Researcher: How does a nanobody grip a helical surface where leucines and phenylalanines lie among polar and charged side chains? The target is a tetratricopeptide repeat protein from Actinomyces.

Target sequence: NLLGTNHPLTLTTQDNLASAYQATGRLDEAIPLFEQTLADRTRTLGPNHPQTLLSSNNLAGAYWHAGRLDEAIPMFEQTLKDFENLLGTNHPLTLTTQDNLAIAYRTAGRLDEAIPLFEQTLEDFENLFGPNHTDTLTTQANLANAYRAAGRIEDAEKLFERPSGTEEDEQNGTKDDSDQETSH

Starting nanobody: QVQLQESGGGSVQAGGSLTLSCAASGYTLRVISSGWFRQAPGKENEGVAAIDLFDGDTTYADSVKGRFTISRDNAKDTVYLRMNSLKPEDTAIYYCASEALPRLDPGSSFYWGQGTQVTVSS

Modeller: It has to cover the greasy patches without stranding polar groups. Computation, not measurement, supplies every structure here and every verdict on whether binding rises, falls or holds. Numbering is sequential along each chain. Edits are always in the binder, and the parent sequence is the best design so far.

Researcher: In CDR3, G107 has no steady contact, S109 hydrogen-bonds to target S19, and F110 rests on target T12 and N16. Would you expect G107D+S109F+F110V to help engagement?

Modeller: No, it should hinder it. D107 hydrogen-bonds to target Q22 and H65, and F109 meets target S19, F34 and N58, but V110 only grazes target N16. Losing the serine's bond and the packing at 110 may outweigh those gains.

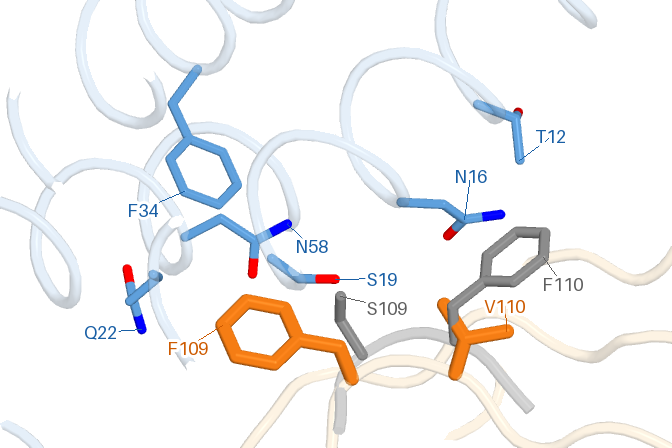
S109F and F110V near target T12, N16, S19 and F34, with old side chains gray, new ones orange and target residues blue. These views use one predicted model apiece and draw its polar contacts as dashes; the text counts only contacts that most of the models share.

Researcher: Binder E99 forms a salt bridge with target R41 and touches target L54, but sits near the like-charged target D15. Does E99L+G107D+S109F bind worse than the parent sequence?

Modeller: Yes, it is predicted to. L99 keeps only target L54, while D107 bonds to target H65 and F109 lies against target S19. Both candidates share G107D+S109F, which makes that pair suspect without proving it responsible.

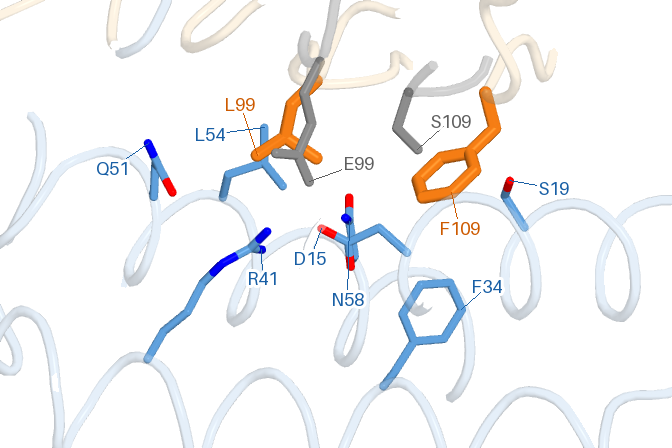
E99L and S109F near target D15, S19, R41 and L54.

Researcher: R30 in CDR1 lies on target L93 and T96 and pairs with target D135. D55 in CDR2 hydrogen-bonds to target H49, and P102's backbone to target N57 and N100. What affinity change is expected for R30S+D55K+P102T?

Modeller: A predicted decrease. S30 hardly reaches target L93, K55 finds no steady partner, and T102 keeps only the bond to target N100. Binder D52 also lets go of target Q51, which binder S33 and E99 now contact. The scattered polar losses probably add up.

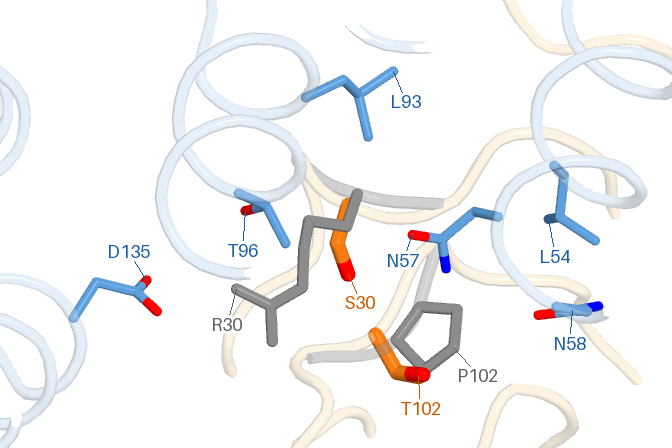
P102T and R30S near target N57, L93, T96 and D135.

Researcher: Binder A100 only brushes target L54. Tell me if R30S+A100I compromises binding.

Modeller: Yes, in the prediction it does. I100 gains no real packing, S30 gives up the salt bridge and most of arginine's contact, and binder D52 again loses target Q51. Shortening R30 is the likelier cause, though it isn't isolated.

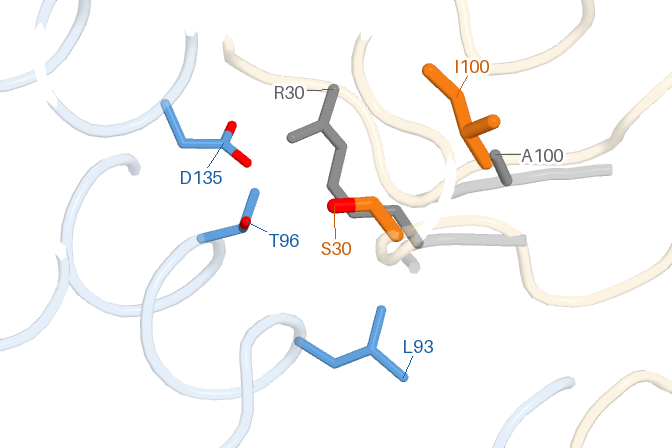
R30S and A100I with target L93, T96 and D135.

Researcher: Y27 in CDR1 leans on target H133. Should Y27W help engagement?

Modeller: No, predicted engagement seems unaffected. Tryptophan keeps target H133 and adds T134, so extra ring surface apparently buys little here.

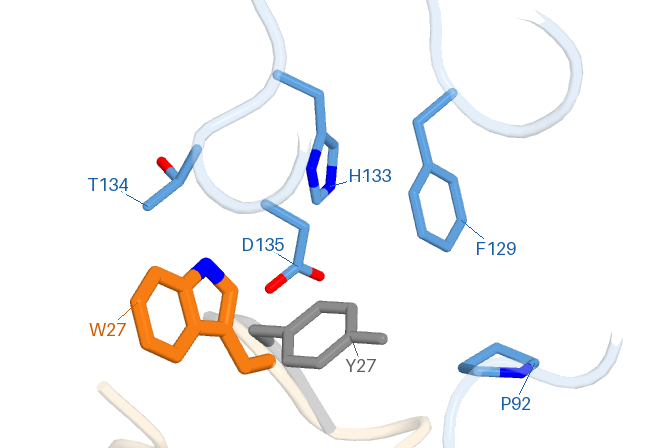
Y27W near target H133 and T134.

Researcher: R103 in CDR3 forms salt bridges with target D99 and D135 and lies against target T138. Is the binder worse after R30G+E99D+R103G?

Modeller: Yes, far worse by prediction, with no reliable placement from which to read contacts. Removing both arginines plausibly strips away packing and charge pairing together, and glycines may loosen the loops.

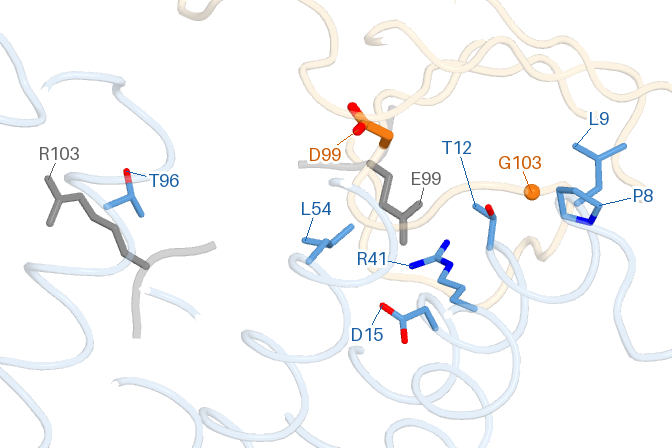
R103G and E99D laid onto the earlier design's pose, with target T12, D15, R41 and L54.

Researcher: L29 in CDR1 touches target P92 and F129. L104 in CDR3 nestles among target G61, W64, F76, N100 and I103. What change do you expect from L29Y+L104Q?

Modeller: None to speak of in predicted affinity. Y29 keeps leucine's partners and hydrogen-bonds to target D135. Q104 leaves the aromatic pocket for target T138 and N142, retaining target I103 and its backbone bond to target N100. New polar contacts may offset lost burial. The parent sequence is still the starting one.

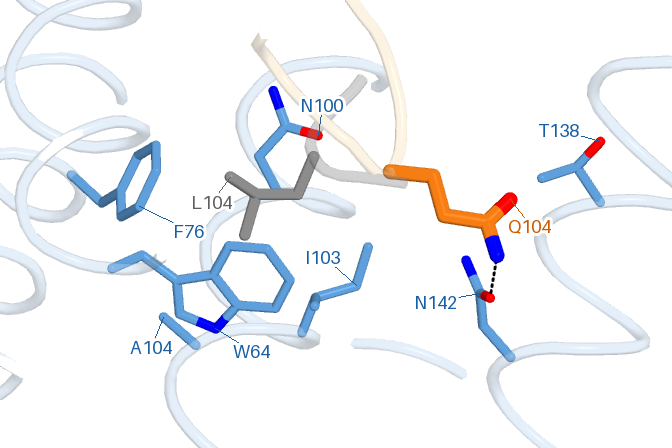
L104Q near target W64, F76, T138 and N142.

Researcher: S33 in CDR1 makes only glancing contact with target Q51. Does S33L compromise binding?

Modeller: It doesn't; it strengthens predicted binding and enters the parent sequence. Leucine settles against target Q51, although binder D52 loses its bond to target H49. This lone edit probably fills space that serine leaves empty.

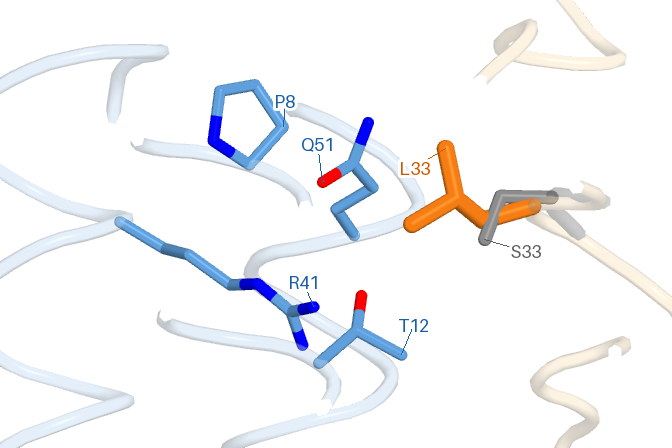
S33L near target P8, T12 and Q51.

Researcher: L29 still sits on target P92 and F129, and F110 on target T12 and N16. Would you expect L29S+F110V to help?

Modeller: Yes, it should, and both edits carry forward. S29 keeps just target P92, while V110 contacts target T12, D15 and N16. Binder E99 now also touches target D15, and binder P102 reaches target N58. Smaller side chains may let CDR3 seat closer. V110 made little contact alongside G107D+S109F, so its fit seems to depend on context.

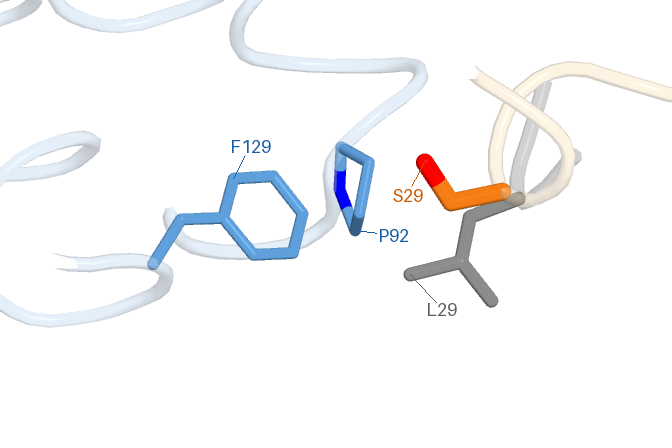
L29S beside target P92 and F129.

Researcher: In this parent sequence's model, D52 in CDR2 hydrogen-bonds to both target H49 and Q51. Does D52E make a worse binder?

Modeller: Yes, predicted binding is worse. Glutamate keeps both bonds, but binder D55 loses its own to target H49. The extra methylene perhaps disturbs a closely spaced network even though the charge is unchanged.

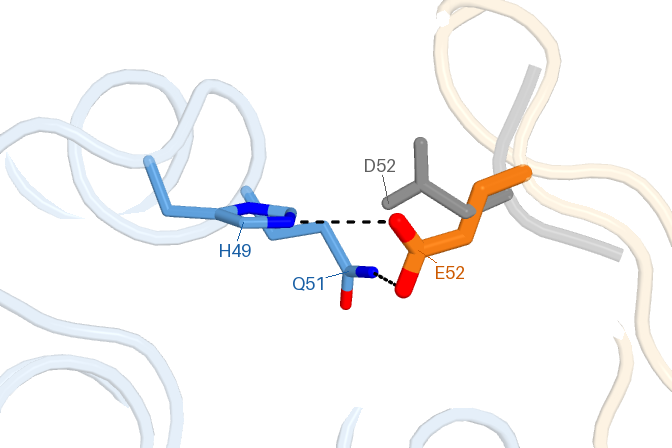
D52E beside target H49 and Q51.

Researcher: Y27 now bonds to target T134. E99 bonds to target T12 and still lies between target R41 and D15, while R103 bridges target D99 and D135. What is the expected affinity change for Y27Q+E99L+R103Y?

Modeller: A predicted increase, so all three join the parent sequence. Q27 and Y103 each hydrogen-bond to target D135, and the tyrosine lies across target T96, D99 and T138. L99 rests on target D15 and L54, while binder L33 leaves target Q51. Packing and relief of repulsion near target D15 may repay the lost salt bridges. No edit earns sole credit, and E99L also appeared in a losing candidate.

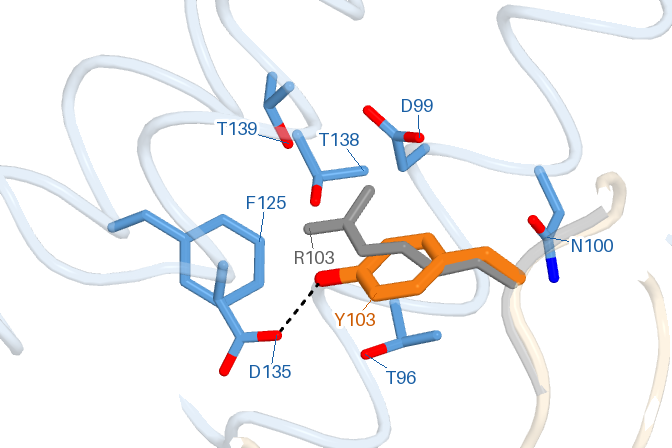
R103Y among target T96, D99, D135 and T138.

Researcher: L33 now rests on target P8, and S109 merely skims target D15, S19 and N58. Tell me if L33Q+S109P compromises binding.

Modeller: Yes, severely, as modelled, and no trustworthy complex emerges. Glutamine puts a polar group at a nonpolar contact, and proline may distort CDR3. Either could be responsible.

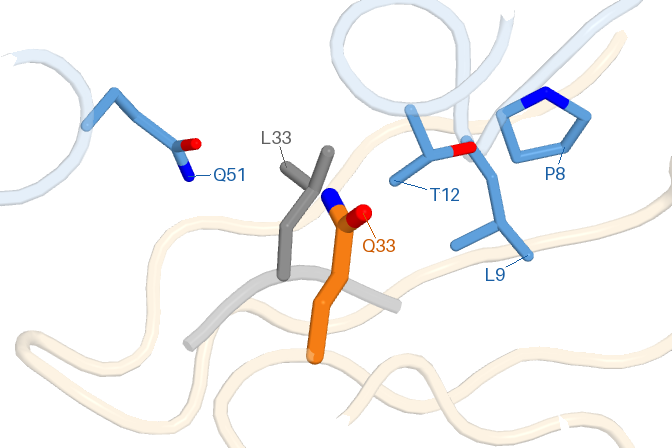
L33Q near target P8, L9, T12 and Q51.

Researcher: R30 now lies on target T96 without its salt bridge, and G107 just brushes target S19 and Q22. Would R30G+L33A+G107D help engagement?

Modeller: No, it should hinder it greatly. D107 bonds to target Q22 and H65, and binder L99 gains target Q51, but G30 and A33 scarcely touch anything. Hollowing out CDR1 probably costs more than those contacts return.

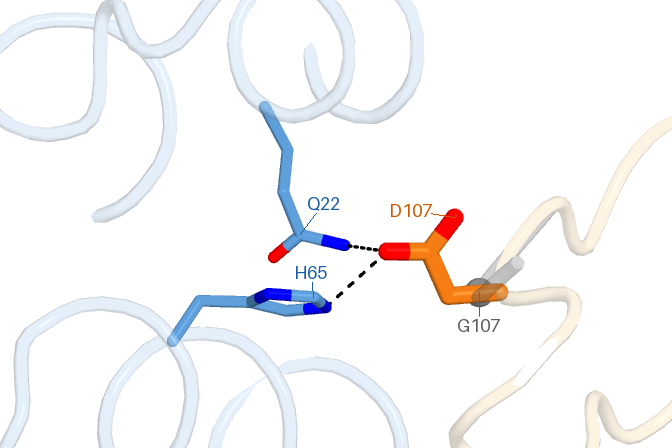
G107D beside target Q22 and H65.

Researcher: D52 currently holds target Q51 by a hydrogen bond, and S109 remains lightly engaged. Is D52R+S109G worse than the parent sequence?

Modeller: Yes, much worse in the prediction, and its position on the target is uncertain. Arginine reverses the charge and adds length where even glutamate is unfavorable, though glycine at 109 may contribute.

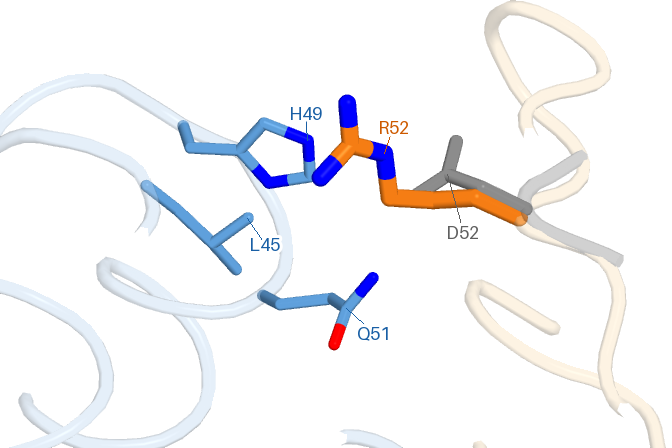
D52R laid onto the earlier design's pose, with target L45, H49 and Q51.

Researcher: L33 covers target P8, L99 target D15 and L54, and Y103 target T96, D99 and T138. What affinity change would you expect from L33G+L99I+Y103G?

Modeller: A large predicted decrease, again without a dependable binding arrangement. The glycines remove two packing side chains, which likely explains much of it. Isoleucine's effect can't be separated out.

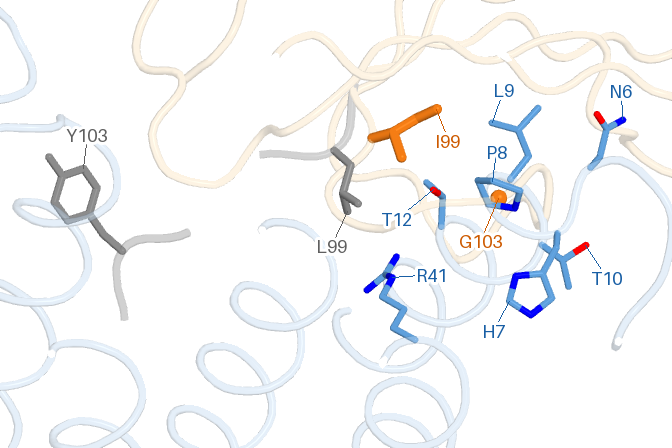
Y103G and L99I laid onto the earlier design's pose, with target P8, L9, T12 and R41.

Researcher: Which design comes out best overall?

Modeller: The one carrying Y27Q+L29S+S33L+E99L+R103Y+F110V. It is predicted to bind far better than the start, with a confidently modelled interface.

Final sequence: QVQLQESGGGSVQAGGSLTLSCAASGQTSRVILSGWFRQAPGKENEGVAAIDLFDGDTTYADSVKGRFTISRDNAKDTVYLRMNSLKPEDTAIYYCASLALPYLDPGSSVYWGQGTQVTVSS

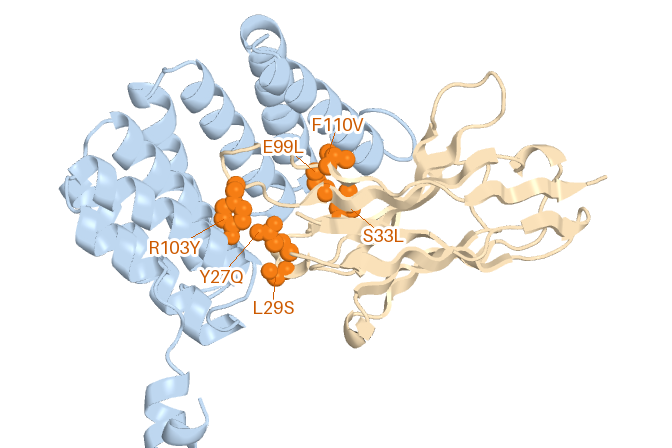
The final complex, with the target pale blue, the binder pale orange and side chains that differ from the start as orange spheres.

Researcher: What does this target want from a binder?

Modeller: The predictions favor nonpolar packing edged with hydrogen bonds. In CDR3, L101 covers target L54, F83 and L93, L104 sits by target W64 and F76, and P102's backbone bonds to target N57 and N100. L101 is never varied, and glutamine at 104 is tolerated alongside L29Y. In combination, the predictions also favor uncharged L99 and compact V110 near target D15, with Y103 and Q27 bonding to target D135.

In CDR1, they favor leucine at 33, the clearest single gain, while I32 packs against target P50 and L93, and 29 can be small. CDR2 seems to need a short acid at 52, with D55 holding target H49. Framework F37 and W112 add contacts with target L9 and N16.

Avoid lengthening D52 or cutting positions 33 and 103 down to glycine. Every candidate that shortens R30, replaces S109 or introduces G107D is also predicted to bind worse, though always with other edits present.